Scientist: The target is C-type lectin 37Da-like from Uranotaenia lowii, possibly just one domain of it: MKLIVPLFTFVLLSSAYKFTVPPFAANWHLAHELCSSFGQRLVTVETREKYDKLQTFLKSSDKFTAVCMFWIAASDLAEENTFSWLHTGRLVTFAKWSPKEPFKSKDRERCVRMKHDTATLNTTDFLWGVMPCTNSYYFVCETVEDVISFNG

The starting design is a 72-residue minibinder: MTEEEMRALLRENADIVEELERRRAAREAAGRSEPTGEERAEEEALLRRVNEIVRMYKRWAKENPDARSSLQ

The two are predicted to dock like this:
């Protein structure tokens, strides 16, 4: 029996995204802490490619419903109206805002969630909006394995 | 606590979040952005319960590492 050494699998897995949706909802701060306690982080969505793969994953999740929302790791908590990713501090440049978003009724909507609602948003895509960070939603954790060093 | 009891708590967590979203959506449809004082108190109690369930899950999952992966 040959021992299979899947070199090509190793290379492909070094760039694969690994998402999970924990089986409960939490506020944005708790979502961050819970992902960390699992050895993961609250998901960042910096590119169209990652957004597309995340949407595919969410649509296959048992938390996917006609109207559903998921926290992601973007907020303007560091500087109001300047959205950045929690873990890297980089500015949010790629975004898929719903019409009129980000909208703040009393300056409390500072955390970013993705929302699927085809009837209201007239798309099957998850669009982004801001909500109070104390609201509870399901959330997406990700494993950060993209720094796997082939020299190490 | 059994896995079945934890599943019931996770269903309660989901039901609370769905109810809170229904309340938020109803306010928006009525042109209101803020809850009344009574609505706020009720919703804060619901959020406290959500947070309590999260704490119960964290403790249960630590004590039951093999069972954690069976929850969907």

Where does it sit?

Colleague: Its first two helices lie against the target's P23 to N27 loop and a helix carrying L30, E33, L34 and F38. Target loops around K106 and S136 extend the site. All structures and binding outcomes here are computed, not measured.

Scientist: Take the binder substitutions A14L+V54Y+L71S. V54, in helix 2, packs against target F24 and L34, while A14 only grazes target Y138 and L71 grazes target P23.

Colleague: This variant ranks far worse than the start and has no reliable pose. Tyrosine may be too bulky at 54, though the other substitutions could contribute.

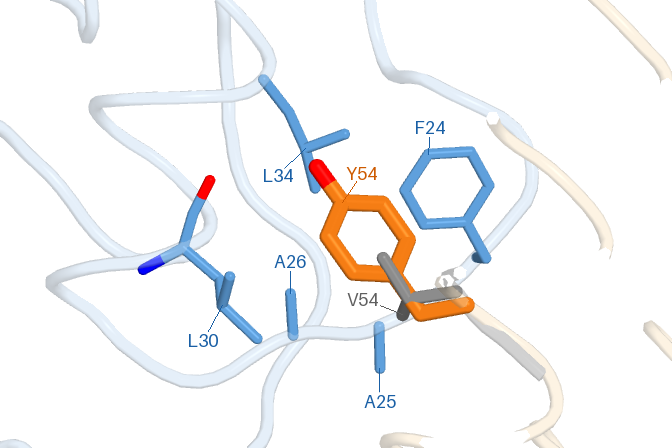
V54Y overlaid on the earlier pose near target F24, L30 and L34, with the old side chain gray, the new one orange and target residues blue. Dashes in these pictures mark polar contacts in a single prediction; the text counts only contacts that most of the models share.

Scientist: What about A14F+E21Q+R24V in helix 1? A14 brushes target Y138, E21 brushes target M69 and Y137, and R24 sits near the like-charged target K115.

Colleague: Affinity is expected to drop sharply, and the binder cannot be placed with confidence. Both variants so far enlarge A14, so crowding there is possible but unproven.

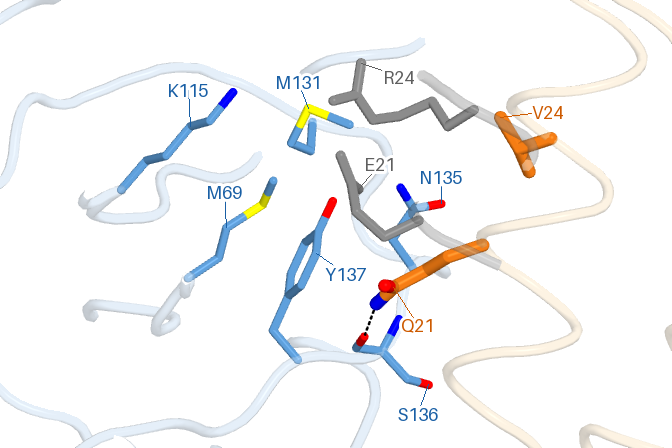
E21Q and R24V near target M69, K115 and Y137.

Scientist: Consider L47Q+N51D in helix 2. L47 hardly reaches target T134 and S136, and N51 rests on target L30.

Colleague: It is predicted to bind more tightly and becomes the current lead. Q47 hydrogen-bonds to target S136, and D51 to target N27 while keeping L30. Binder K58 also gains a salt bridge with target E33. Polar side chains seem to suit these polar partners, though the credit cannot be divided.

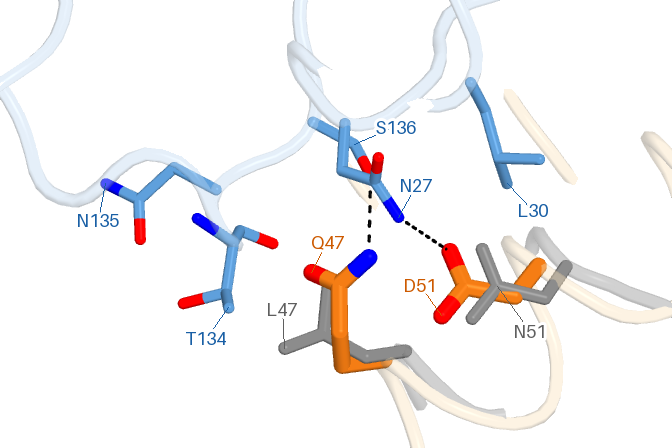
N51D and L47Q with target N27, L30 and S136.

Scientist: And N13R? In helix 1, N13 lies against target F24 and hydrogen-bonds to the target's A25 backbone.

Colleague: It ranks far worse than the current lead, with no dependable pose. A short amide can meet a backbone at close range, whereas arginine is probably too long for that space.

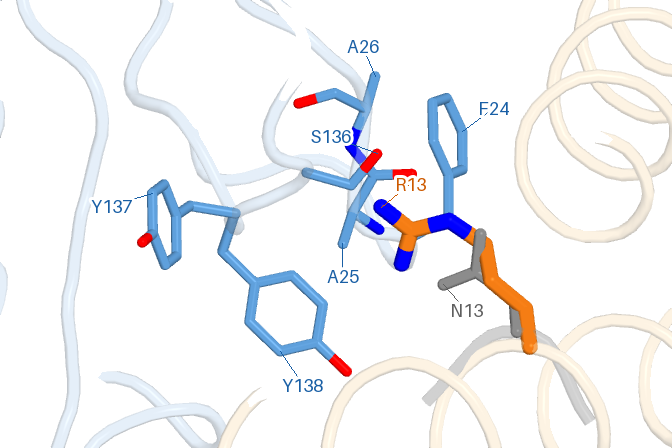
N13R overlaid on the earlier pose beside target F24 and A25.

Scientist: How about V54I+Y57F in helix 2? V54 now contacts target F24, A26, L30 and L34, and Y57 contacts target F24 and F38.

Colleague: Weaker binding is predicted. F57 keeps both aromatic partners, but I54 loses target A26 and L34. The larger side chain at 54 may fit poorly, although the missing tyrosine hydroxyl could also matter.

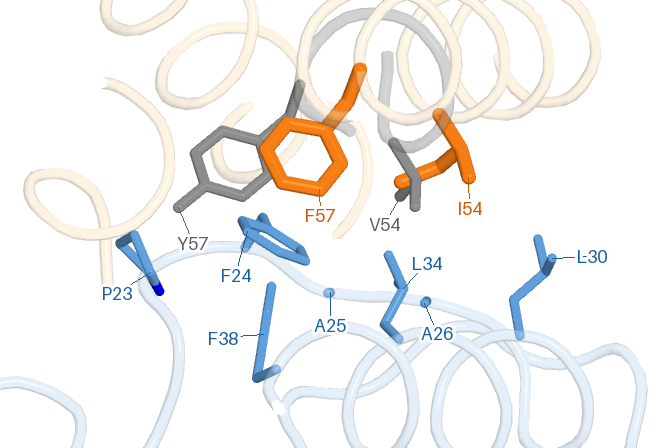
V54I and Y57F among target F24, L30, L34 and F38.

Scientist: Take D51H+Q72V. D51 has its hydrogen bond to target N27 and its contact with L30, and the terminal Q72 leans on target P23.

Colleague: The ranking is about the same, so the current lead stays. H51 keeps target L30 without the hydrogen bond, and V72 only skims P23. That bond is apparently dispensable in this setting.

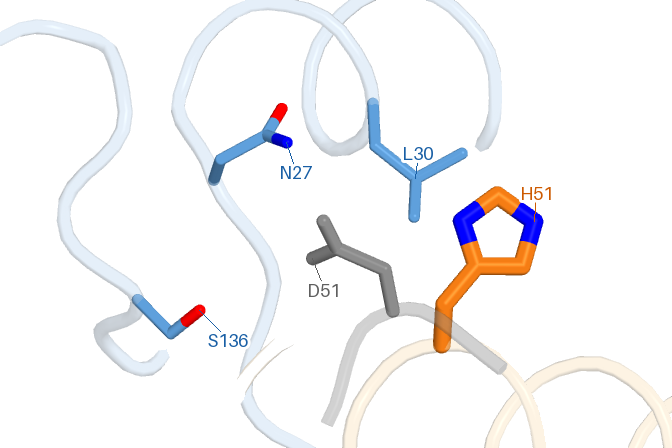
D51H beside target N27 and L30.

Scientist: What of Q72M alone, again replacing the glutamine against target P23?

Colleague: Expected affinity is essentially unchanged. M72 settles on target P22 and F38 instead, which suggests that the chain end can swap partners at little cost or gain.

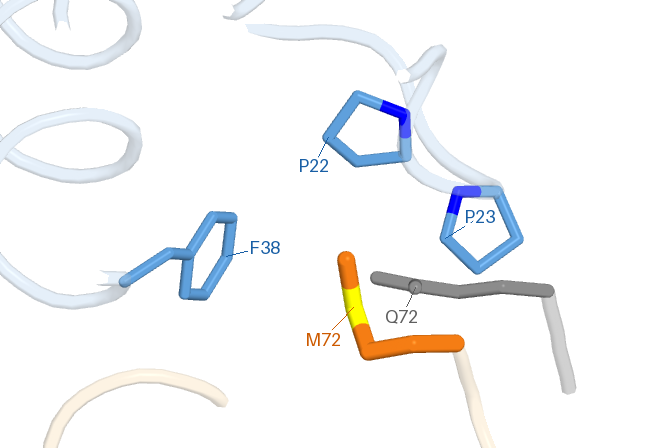
Q72M near target P22, P23 and F38.

Scientist: Now L10K+V54A+L71R. L10, in helix 1, covers target P23 and F24. V54 sits among target F24, A26, L30 and L34, and L71 just reaches target P23.

Colleague: This is predicted to bind far more tightly and becomes the current lead. K10 keeps both contacts, presumably through its hydrocarbon stem, despite the nearby positive charge of target K63. A54 touches its neighbors only lightly, and R71 has no stable partner. Elsewhere, binder M6 gains target F24 and binder V50 gains target A25 and S136, while binder V17 loses those two. Alanine may let helix 2 settle closer, but no substitution is isolated here.

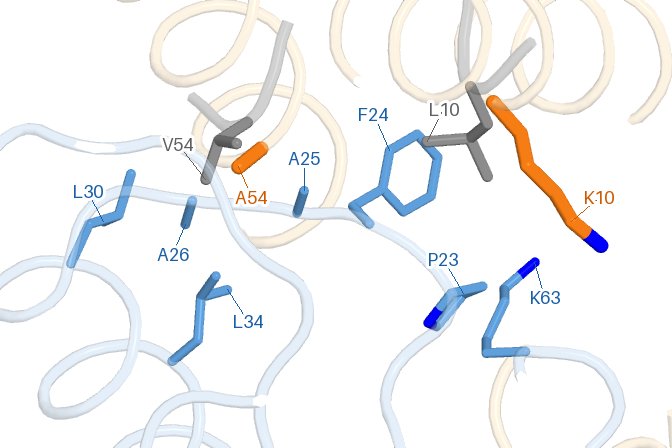
V54A and L10K with target P23, F24, L30 and K63.

Scientist: What about L9Y+K10R+E34Q? L9 grazes target F24, and K10 lies on target P23 and F24. Binder E34, in the loop between helices 1 and 2, contacts target K106 and forms a salt bridge with R108.

Colleague: It ranks level with the current lead, which is kept. Y9 stays marginal, R10 preserves the packing, and Q34 trades the old contacts for a hydrogen bond to target S105. Either long basic residue seems acceptable at 10, and the salt bridge looks replaceable.

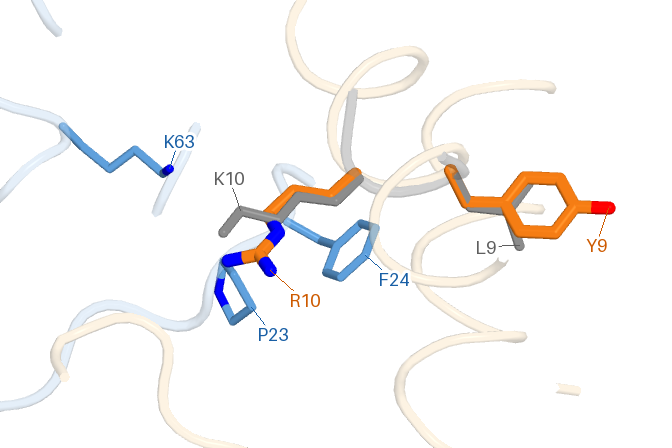
K10R and L9Y near target P23, F24 and K63.

Scientist: Consider N13A+A54V. N13 contacts target F24 and A25 and bonds to the A25 backbone, while A54 lightly touches target F24 to A26, L30 and L34.

Colleague: A large loss of affinity is expected. A13 retains only target F24. V54 packs against target A26, L30 and L34, but binder V50 loses its contacts and D51 loses a bond to the target's N27 backbone. Valine may prop the helix away, and the missing bond at 13 could be just as costly.

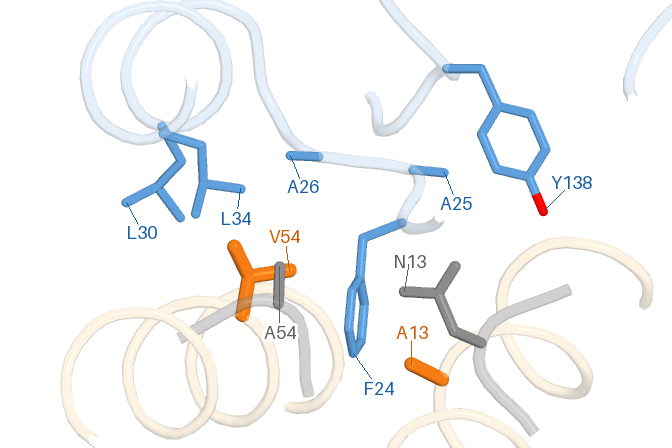
A54V and N13A around target F24, A25, L30 and L34.

Scientist: And M6F+L9P+R40E? M6 rests on target F24, L9 brushes it, and R40, in helix 2, is near the like-charged target R108.

Colleague: That ranks far worse. F6 still meets target F24, P9 still brushes it, and E40 hardly reaches R108, so the contacts explain little. Proline lacks the backbone NH that a helix needs and may distort helix 1.

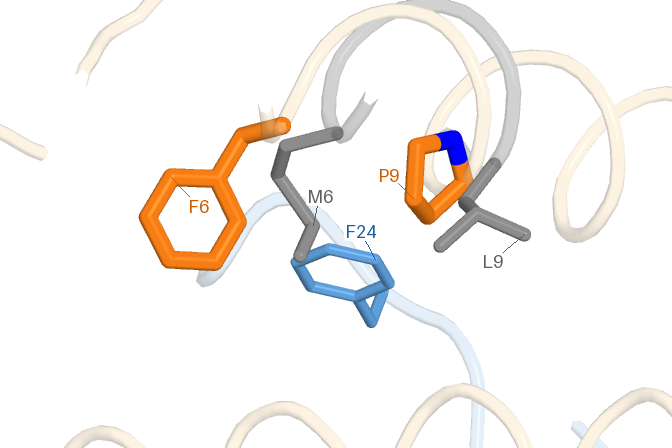
M6F and L9P beside target F24.

Scientist: What does S33T do? Binder S33 is a loop residue with no consistent target contact.

Colleague: Predicted binding stays about the same, and the substitution is not kept. T33 has no stable partner either, as one might expect for a conservative change outside the interface.

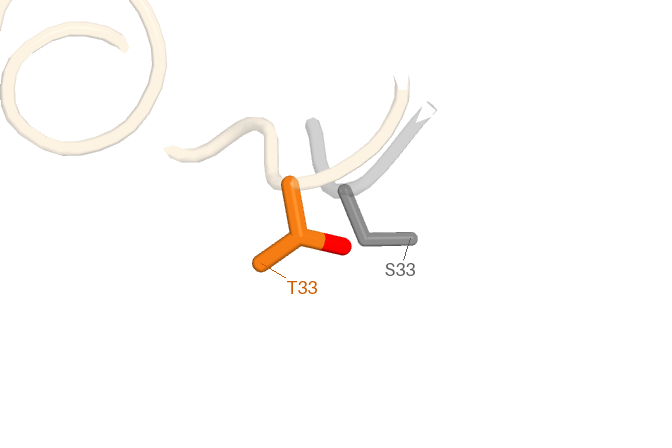
S33T, with no target residue close enough to be drawn.

Scientist: Take E21K+D51L+K58R. E21 lies on target M69. D51 bonds to target N27's side chain and backbone and touches L30. K58 pairs with target E33 and contacts L34 and S37.

Colleague: The variant is predicted to bind more weakly. R58 preserves the lysine's contacts, and K21 bonds to the target's V67 backbone. L51 packs against target A26 and N27 but cannot hydrogen-bond through its side chain. A hydrophobic residue may suit that polar spot poorly, though the charge reversal at 21 is another candidate.

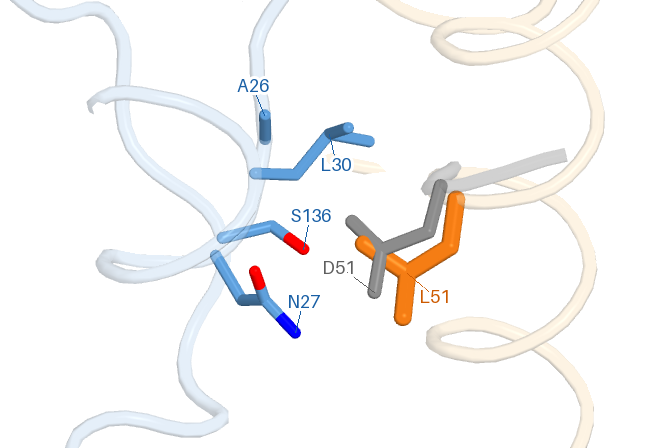
D51L near target A26, N27 and L30.

Scientist: How about K10L+V50A+D51V? K10 covers target P23 and F24, V50 contacts target A25 and S136, and D51 engages target N27 and L30.

Colleague: Here the ranking is worse than the current lead's. L10 keeps the packing, but A50 scarcely reaches its partners and V51 holds only target L30. Binder M6 and I53 also lose target F24. Thinner packing and a less polar residue at 51 could both contribute.

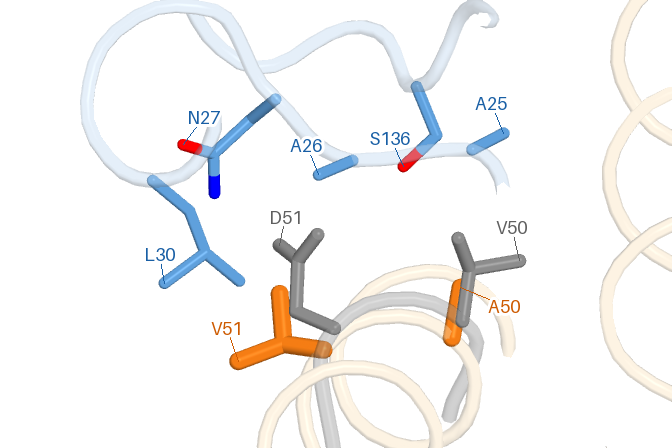
D51V and V50A with target A25, N27, L30 and S136.

Scientist: Consider Q47M+D51E+R55A, all in helix 2. Q47 now only skims target T134 to S136, D51 engages target N27 and L30, and R55 lies on target L30.

Colleague: These are expected to reduce affinity greatly. M47 remains peripheral. E51 still bonds to target N27 but loses the backbone bond and L30, and A55 hardly reaches L30. A negative charge at 51 is evidently not enough, and side-chain length or coverage of L30 may matter too.

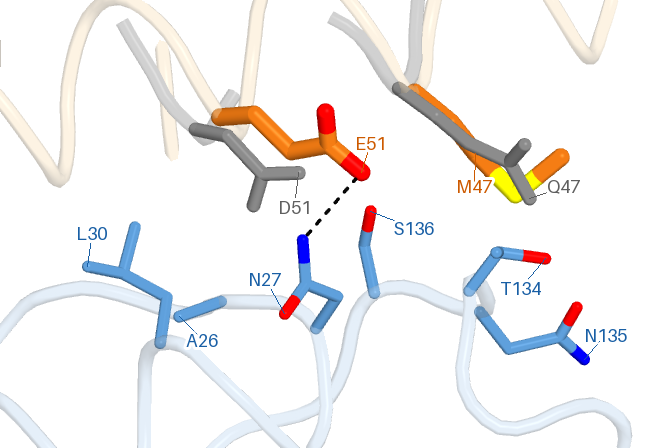
D51E and Q47M near target N27, L30 and S136.

Scientist: What about R55K+K58I? R55 contacts target L30, and K58 has its salt bridge with target E33 and touches L34 and S37.

Colleague: The prediction is weaker binding. K55 keeps target L30, while I58 packs against target E33 and L34 without the salt bridge or S37. Putting a nonpolar side chain beside that carboxylate is a plausible cause, though it is not isolated.

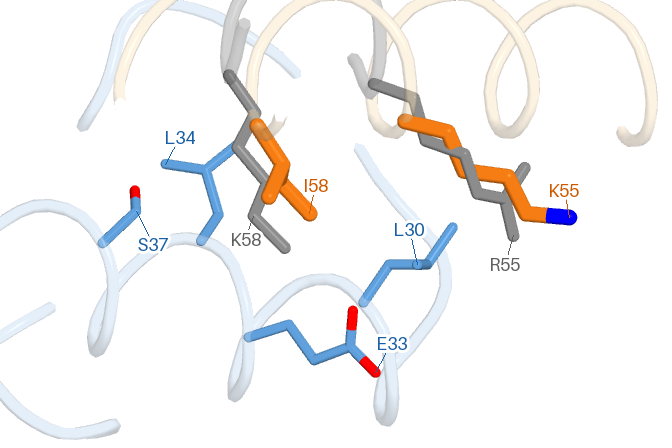
K58I and R55K along target L30, E33, L34 and S37.

Scientist: And R71I? R71, in the binder's tail, has no lasting target contact.

Colleague: It is expected to enhance affinity and becomes the current lead. I71 packs against target P23 and F24. As the only substitution, it earns the credit, probably by covering nonpolar surface that arginine leaves open.

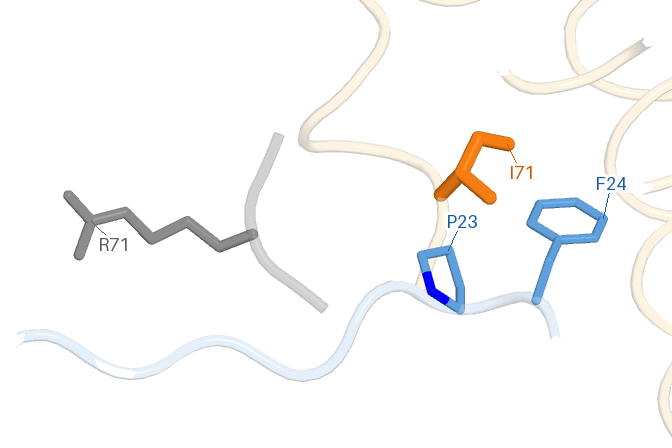
R71I beside target P23 and F24, with the old binder overlaid on the new pose.

Scientist: What of Y57T? Y57 now spans target P23, F24, L34 and F38.

Colleague: Much weaker binding is predicted. T57 reaches only target F24, and binder A54 loses target L30. Threonine appears too small to fill the hydrophobic patch that the ring covers.

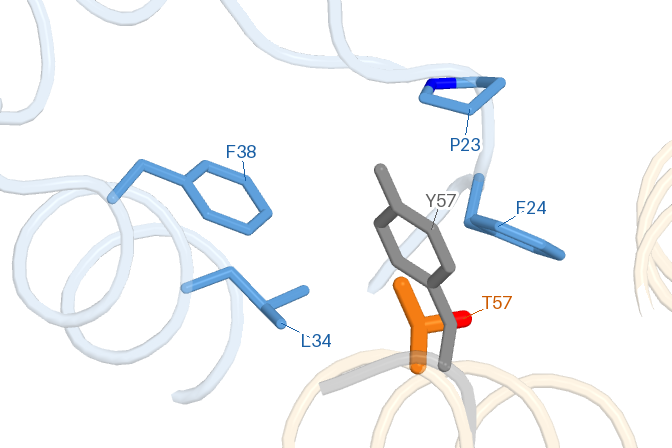
Y57T among target P23, F24, L34 and F38.

Scientist: Which design is best overall?

Colleague: The one carrying L10K+L47Q+N51D+V54A+L71I relative to the start. It ranks far better than the start and has a confidently predicted interface: MTEEEMRALKRENADIVEELERRRAAREAAGRSEPTGEERAEEEALQRRVDEIARMYKRWAKENPDARSSIQ

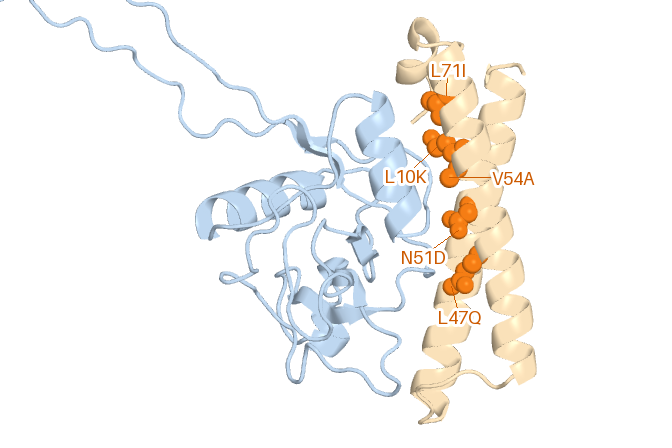
The final complex, with the target pale blue, the binder pale orange and side chains that differ from the start as orange spheres.

Scientist: So what does this target want from a binder?

Colleague: The predictions favor close coverage of the hydrophobic patch formed by target P23, F24, L34 and F38. On the binder, that means tyrosine at 57 and isoleucine at 71, supported by M6, I53 and the long stem of lysine or arginine at 10. They also favor asparagine at 13 against the target's A25 backbone.

Other preferences come from combined substitutions and are less certain. Binder position 54 seems best as alanine, with V50 against target A25 and S136 and R55 over target L30. Aspartate suits 51, facing target N27, although histidine appears tolerated, and a positive side chain at 58 complements target E33. Binder positions 33 and 72 look permissive.

The predictions argue most directly against arginine at 13 and a small residue like threonine at 57. More tentatively, they discourage bulk at 14 or 54, aliphatic residues or glutamate at 51, isoleucine at 58 and proline within helix 1.